# Side-chain changes in a minibinder against SdhE

The target was SdhE from Zetaproteobacteria, an assembly factor that helps attach FAD to succinate dehydrogenase.

Target sequence: MNESELRVRRLRYRLNRQGMLELDAWLARLLQADFNDADTVGAIESLLECEPPHLQAMMQGDVRVPEALAGWLACR

Starting binder, 73 residues: MSYPERLIVRLRTRDPDAHYYLKNYYNRYMKHKREAEAMRGEDTEEAELVRDQVEYLGKKVRRWVRKAEEILQ

Folding the sequences together gives this model.
Amino acid sequence: MNESELRVRRLRYRLNRQGMLELDAWLARLLQADFNDADTVGAIESLLECEPPHLQAMMQGDVRVPEALAGWLACR
Amino acid sequence: MSYPERLIVRLRTRDPDAHYYLKNYYNRYMKHKREAEAMRGEDTEEAELVRDQVEYLGKKVRRWVRKAEEILQ
């Protein structure tokens, strides 16, 4: 398995394992993202470095979600 | 009682949100650390993911320990 594939698998492993029920459900939308797109993958990595209060503010609409991820995080 | 656990106790009344986040990360860190120890020597994809998660959670714990120290000083 190459480095790029390991990177993607690591991200998918983390996406619904933040340990906070609402955040995990919200971030799970990103499992449908385009993991072949480098800008998308980079944006997810940066997002998962954010602390829970910042993520919660994004989920609640108080802080703008990253533009590259808006198609999955801001809908519905 | 470990140092992060002592901070968790002190945070409970001082900053309940920081208490929750440090406690959450610390408990999950310890759980994954035990899982990684049970997988010692395994060269499977799952073992690698668990070890990577220990490293990730460890970073989060260290960051929230620093935040707790600032809150409690």

The site on SdhE ran from an arginine-rich helix (R9, R10, Y13, R14), through a loop (R17 to M20), to a stretch containing glutamates and prolines (L48 to Q56). The binder faced it with helices 2 and 3. All structures and binding effects described here were computed, not measured.

Each mutant was made from, and compared with, the running best, initially the starting binder. Residues belong to the binder unless marked as the target's.

## Mutant 1: Y21F/L49Q

Y21 in helix 2 lay against target M20, P52 and P53, and L49 in helix 3 against target R9, R10 and Y13. Predicted affinity fell with Y21F/L49Q. The mutant could not be placed reliably, so either the missing hydroxyl or the more polar residue at 49 may have been responsible.

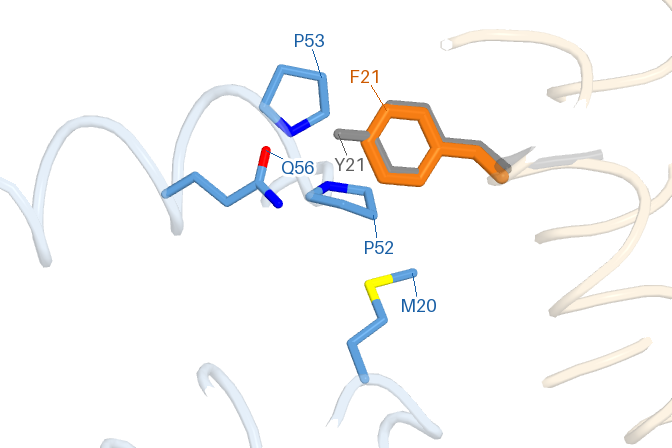
Y21F beside target M20, P52, P53 and Q56, with the old side chain gray, the new one orange and target residues blue. Throughout, dashed lines are the polar contacts of just the one model drawn; a bond that most other predictions lack is treated as absent in the text.

## Mutant 2: K60N/R63K

In helix 3, K60 hydrogen-bonded to the backbone of target L48, E49 and C50, and both K60 and R63 formed salt bridges with target E51. K60N/R63K was a poorer predicted binder. Its pose was uncertain, but a short, neutral asparagine would probably struggle to replace lysine's reach and charge.

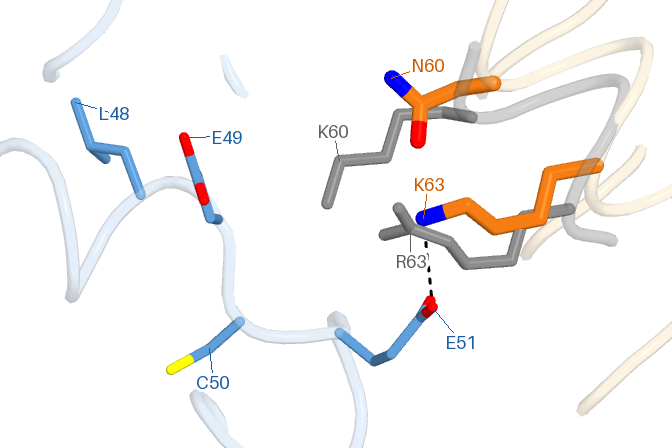
K60N/R63K near target L48, E49, C50 and E51.

## Mutant 3: D52E/Y56S

D52 in helix 3 paired with target R10, while Y56, a turn along, touched target R14 and hydrogen-bonded to target Q18 and the target L48 backbone. D52E/Y56S was predicted to diminish binding sharply. No dependable complex emerged. Serine probably could not span the gap that tyrosine filled, though the longer acid may also have contributed.

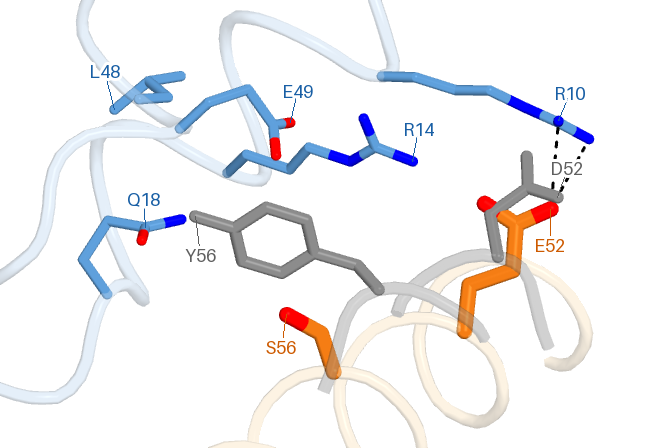
D52E/Y56S among target R10, R14, Q18, L48 and E49.

## Mutant 4: N24D/K60R

N24 in helix 2 hydrogen-bonded to the target G19 backbone, and K60 engaged target L48 through E51. With N24D/K60R, predicted affinity dropped, and the binding geometry was unresolved. Aspartate lacks asparagine's side-chain donor, and arginine may have fitted poorly where lysine's compact tip had been.

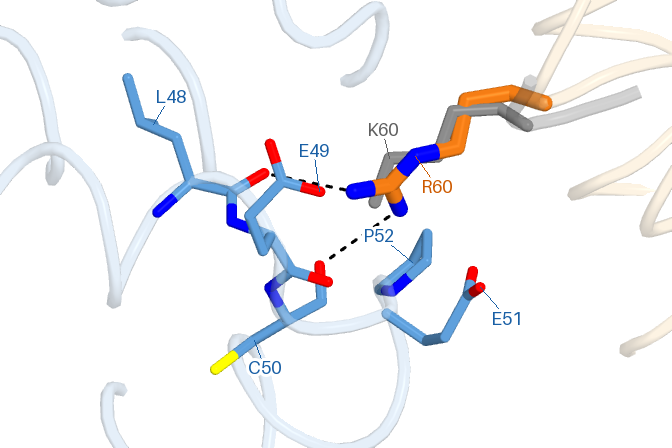
K60R beside target residues L48 through P52.

## Mutant 5: L49F

L49 rested on target R9, R10 and Y13. Changing it alone to phenylalanine gave a poorer predicted binder, with no trustworthy pose. Since both residues are hydrophobic, the ring's size or shape was the likely problem.

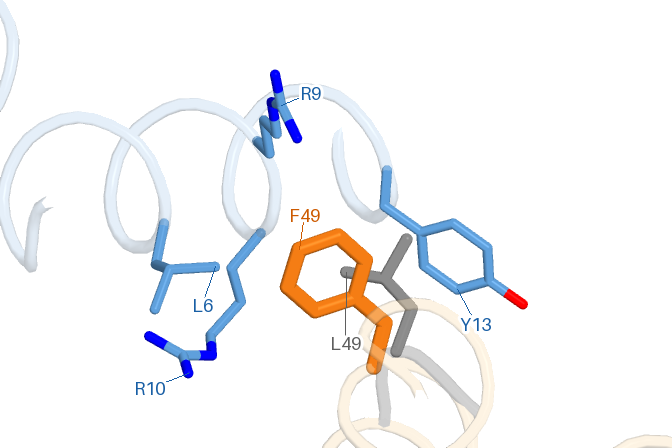
L49F with target L6, R9, R10 and Y13.

## Mutant 6: E48D/D52S

E48 in helix 3 only grazed target L6, while D52 held the salt bridge to target R10. Predicted affinity rose sharply with E48D/D52S, which became the running best.

D48 took over the bridge, and S52 stayed against target R10 while hydrogen-bonding to target R14. Q53 also gained a bond to the target R17 backbone, and Y56 settled against target L48. The pair may have shared out the arginines more effectively, but neither change was tested alone.

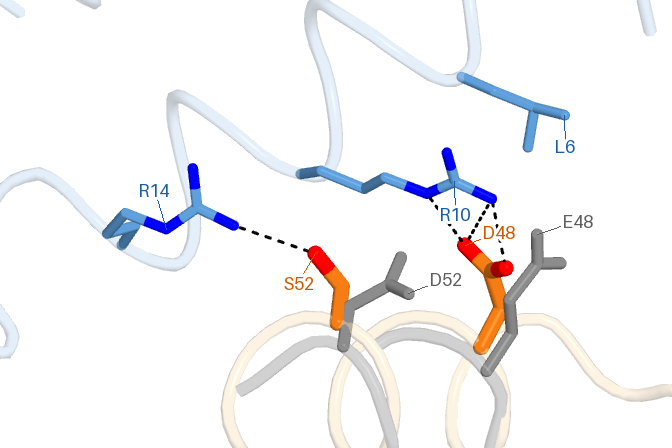
E48D/D52S facing target L6, R10 and R14.

## Mutant 7: S52D/G58K

S52 contacted target R10 and R14, whereas G58 in helix 3 had no lasting partner on the target. S52D/G58K was a far poorer predicted binder. D52 bridged to target R10 and K58 made no steady contact, while N24 lost its bond to target G19 and R28 lost hold of target Q18. These distant losses did not reveal which change was responsible.

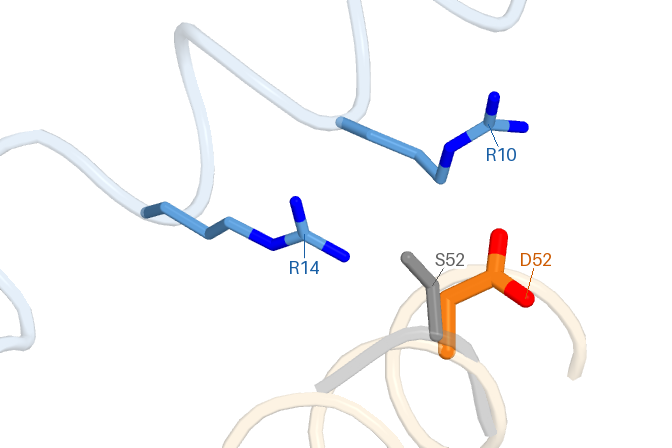
S52D next to target R10 and R14.

## Mutant 8: Y21L/L49F

Y21 covered target M20, P52 and P53 and hydrogen-bonded to target Q56, while L49 met target R9, R10 and Y13. Y21L/L49F was predicted to diminish binding greatly, and its placement was uncertain. L49F had already been unfavorable alone, and losing tyrosine's ring and hydroxyl plausibly added to the cost.

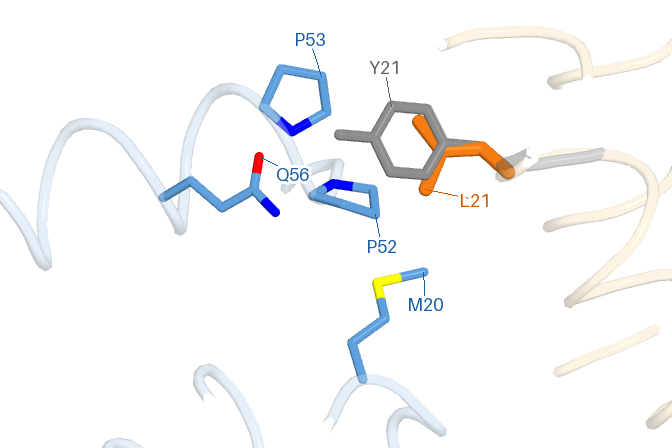
Y21L laid onto the earlier design's pose, near target M20, P52, P53 and Q56.

## Mutant 9: H32Y/Q53N

H32 in helix 2 brushed target Y13, while Q53 in helix 3 leaned on that ring and bonded to the target R17 backbone. H32Y/Q53N left predicted affinity about the same and was not kept. Both new residues contacted target Y13, and N24 reached target M20, but the backbone bond disappeared. Gains and losses may have cancelled.

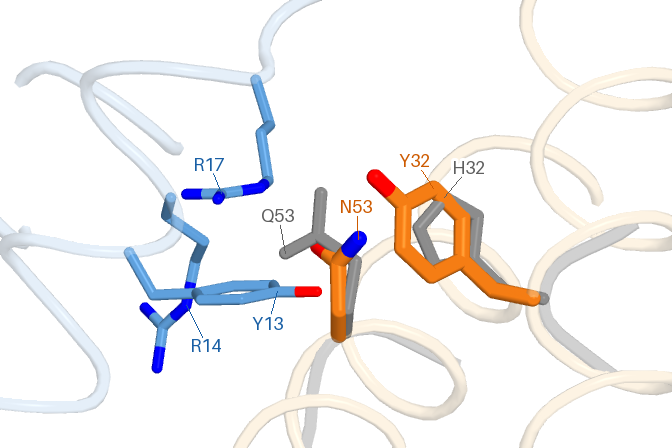
H32Y/Q53N around target Y13, R14 and R17.

## Mutant 10: Y25F/E45I

Y25 in helix 2 touched target P52, and E45 in helix 3 formed a salt bridge with target R9. Y25F/E45I was predicted to boost binding and was carried forward.

F25 contacted target M20 as well as P52, and I45 met target M1. N24 nestled against target G19 and M20, and H32 bonded to target Y13, although R28 lost its bonds to the target R17 and Q18 backbone. Better nonpolar packing was a plausible cause.

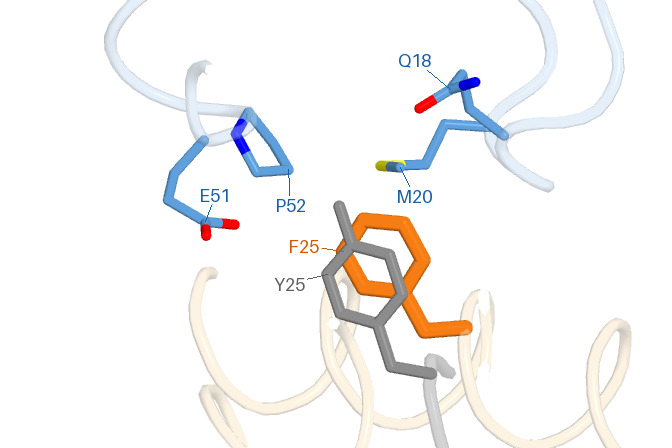
Y25F beside target Q18, M20, E51 and P52.

## Mutant 11: L57H/W64Y

In helix 3, L57 scarcely reached target R17, while W64 hydrogen-bonded to target E51 and lay across target E51, P52 and P53. Predicted affinity fell steeply with L57H/W64Y.

Y64 kept the hydrogen bond but lost the packing. H57 touched target Q18 and bonded to the target R17 backbone, Q53 switched from that backbone to target R14, and H32 left target Y13. Both the smaller ring at 64 and the rearrangement around 57 could have hurt.

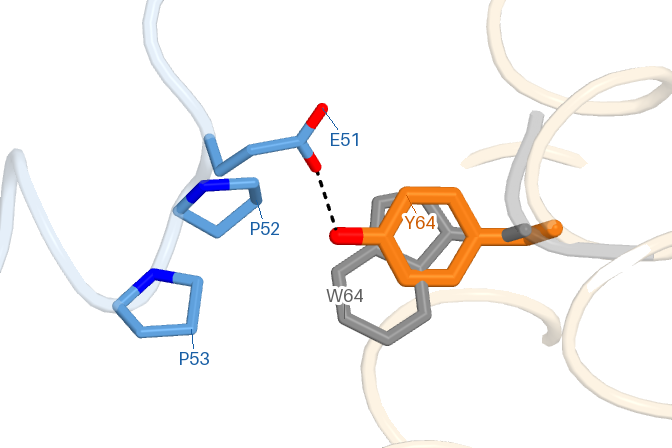
W64Y with target E51, P52 and P53.

## Mutant 12: R28A

By this stage, R28 in helix 2 contacted only target G19. R28A was a better predicted binder and became the running best.

A28 just skimmed target Q18 and G19. H32 now reached target R17, and Q53 and the S52 backbone bonded to target R14, although N24 lost contact with target G19 and K59 lost its bridge to target E49. Removing a bulky cation near an arginine-rich surface may have let neighboring residues seat better.

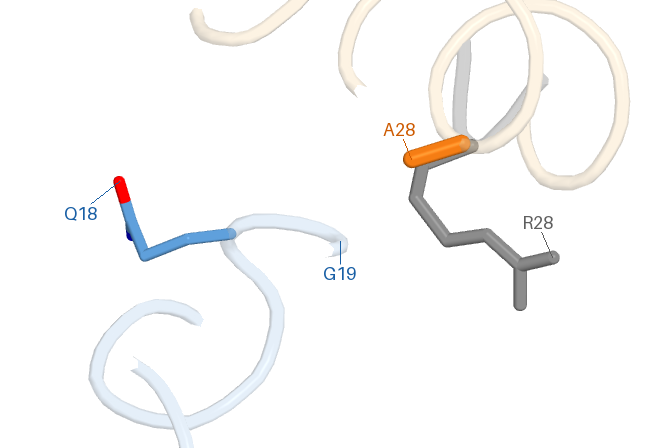
R28A opposite target Q18 and G19.

## Mutant 13: Y21E

Y21 lay over target M20, P52, P53 and Q56, hydrogen-bonding to the last. Y21E lowered predicted affinity. Glutamate retained only target M20, and W64 lost its packing against target E51. The target prolines probably favored a broad ring over a flexible acid.

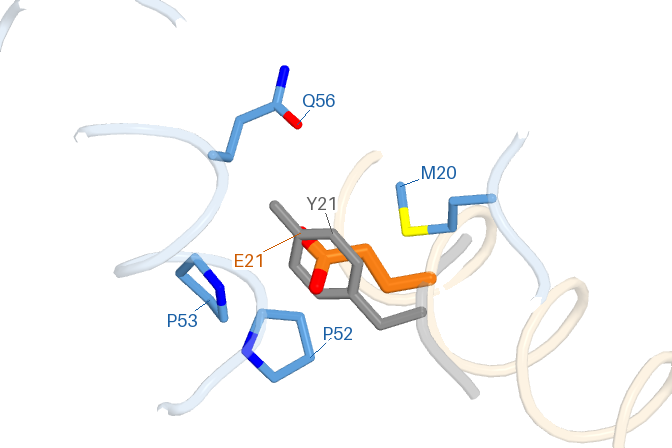
Y21E near target M20, P52, P53 and Q56.

## Mutant 14: L49F/W64Y

L49 sat against target R9, R10 and Y13, and W64 against target E51, P52 and P53. L49F/W64Y was predicted to diminish binding.

F49 added target L6, while Y64 kept its bond to target E51 but rested only on target P52. K67 gained a bridge to target E51, yet I45, Y56 and K60 lost interactions with target R9, L48 and E49, respectively. The new rings may have disturbed the seating of helix 3.

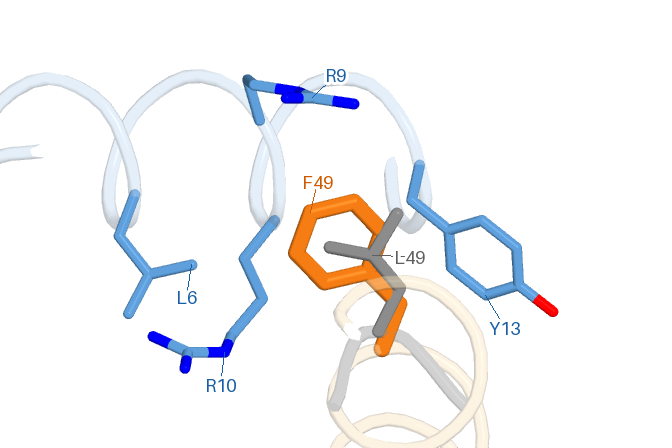
L49F among target L6, R9, R10 and Y13.

## Mutant 15: E35K/S52D

E35 in helix 2 lay at the fringe of target Y13, and S52 touched target R10 and bonded to target R14. Predicted binding was essentially unchanged by E35K/S52D, so the running best stood.

K35 stayed peripheral. D52 bridged to both arginines, perhaps offsetting the lost H32 contact with target R17 and Q53 bond to target R14. In mutant 7, D52 had bridged only to target R10, so aspartate's effect seemed to depend on its surroundings.

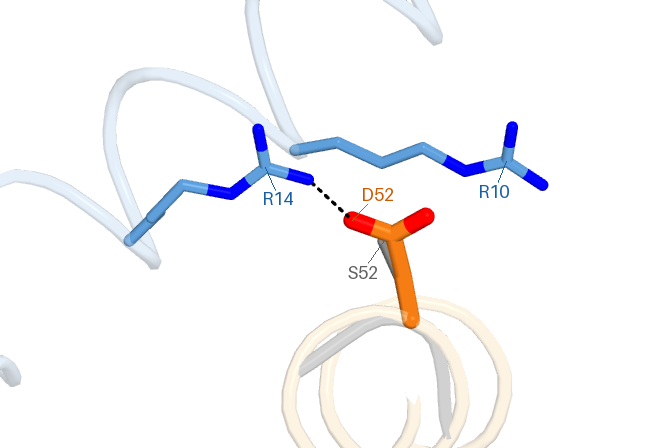
S52D facing target R10 and R14.

## Mutant 16: L49S/Q53Y

L49 contacted target R9, R10 and Y13, while Q53 engaged target Y13, R14 and the R17 backbone. L49S/Q53Y made a poorer predicted binder.

S49 reached only target Y13. Y53 lay against all of glutamine's partners and kept the backbone bond, but not the bond to target R14, and H32 lost target Y13 and R17. The added ring apparently could not make up for the missing leucine, or itself displaced H32.

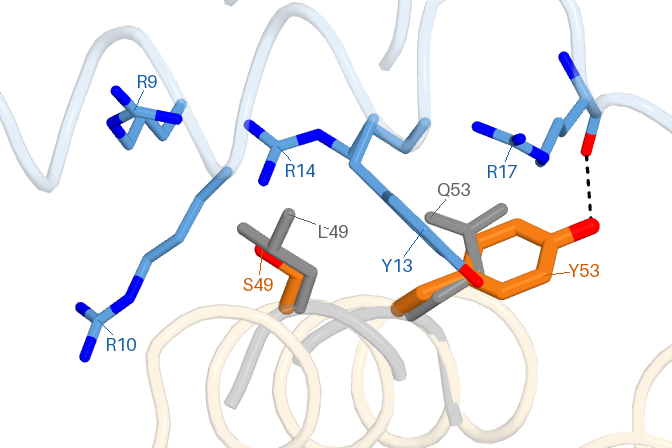
L49S/Q53Y along target R9, R10, Y13, R14 and R17.

## Mutant 17: N24S/I45E

N24 touched target M20, and I45 touched target M1 and R9. Predicted affinity held about level with N24S/I45E, which was not adopted. Those contacts survived, and E45 restored the bridge to target R9. This hinted that Y25F had mattered more in mutant 10, though no mutant isolated it.

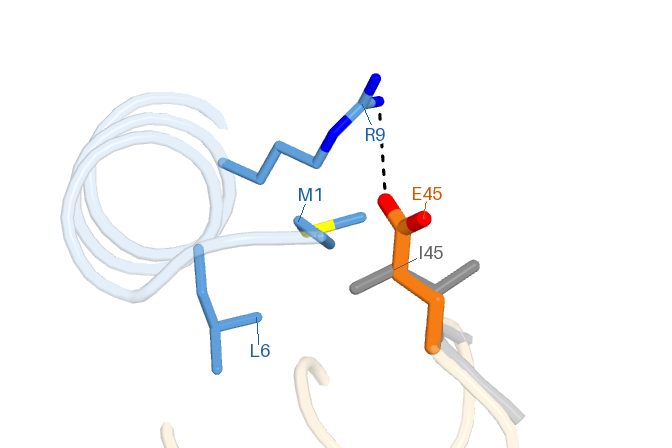
I45E beside target M1, L6 and R9.

## Mutant 18: V50F/L57W

In helix 3, V50 made only glancing contact with target Y13, as did L57 with target R17 and Q18. Predicted affinity fell markedly with V50F/L57W.

F50 remained marginal, while W57 pressed against both loop residues. K59 regained its bridge to target E49, but Y21, H32 and S52 lost interactions with target Q56, R17 and R14, respectively. The extra bulk may have shifted the binder away from better contacts.

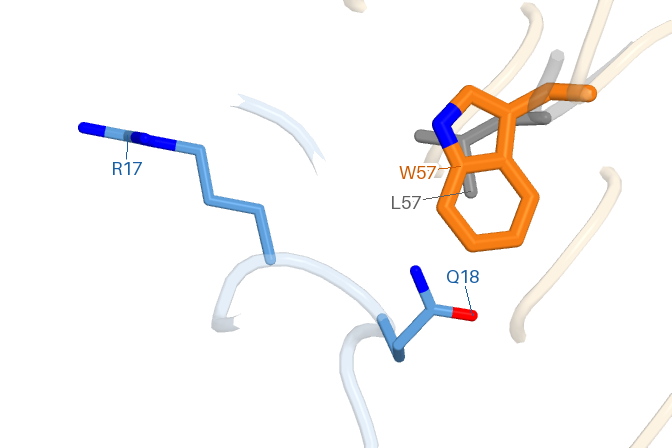
L57W next to target R17 and Q18.

## Final design: Y25F/R28A/E45I/E48D/D52S

The overall best was mutant 12, which included the changes from mutants 6 and 10. It was a far better predicted binder than the start, and its interface was modelled with confidence.

Final sequence: MSYPERLIVRLRTRDPDAHYYLKNFYNAYMKHKREAEAMRGEDTIEADLVRSQVEYLGKKVRRWVRKAEEILQ

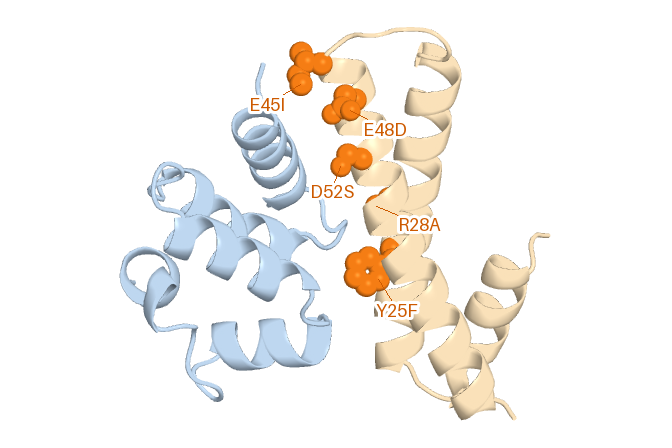
The final complex, with the target pale blue, the binder pale orange and side chains that differ from the start as orange spheres.

## What SdhE wants from a binder

Around target M20, P52 and P53, the predictions favored aromatic side chains: Y21, F25 and W64. Beside them, K60 supplied a charged donor to the target L48–C50 backbone and joined R63 in pairing with target E51. Y56 spanned the middle of the site, linking target R14, Q18 and L48. Of these, only Y21 was tested alone.

Along the target's basic helix, the preferred arrangement had leucine at 49, a short acid at 48 for target R10, and hydrogen-bonding S52 and Q53 for target R14. Alanine was preferred to arginine at 28, facing the target loop. Positions 24, 32, 35 and 45 appeared more tolerant in the pairs tried.

The predictions argued against phenylalanine at 49 and glutamate at 21. With the caution due to paired changes, they also disfavored polar residues at 49, replacing K60, shrinking Y56 or W64, and placing rings at 57. An extra salt bridge was no assurance of better predicted binding, especially when established contacts were lost elsewhere.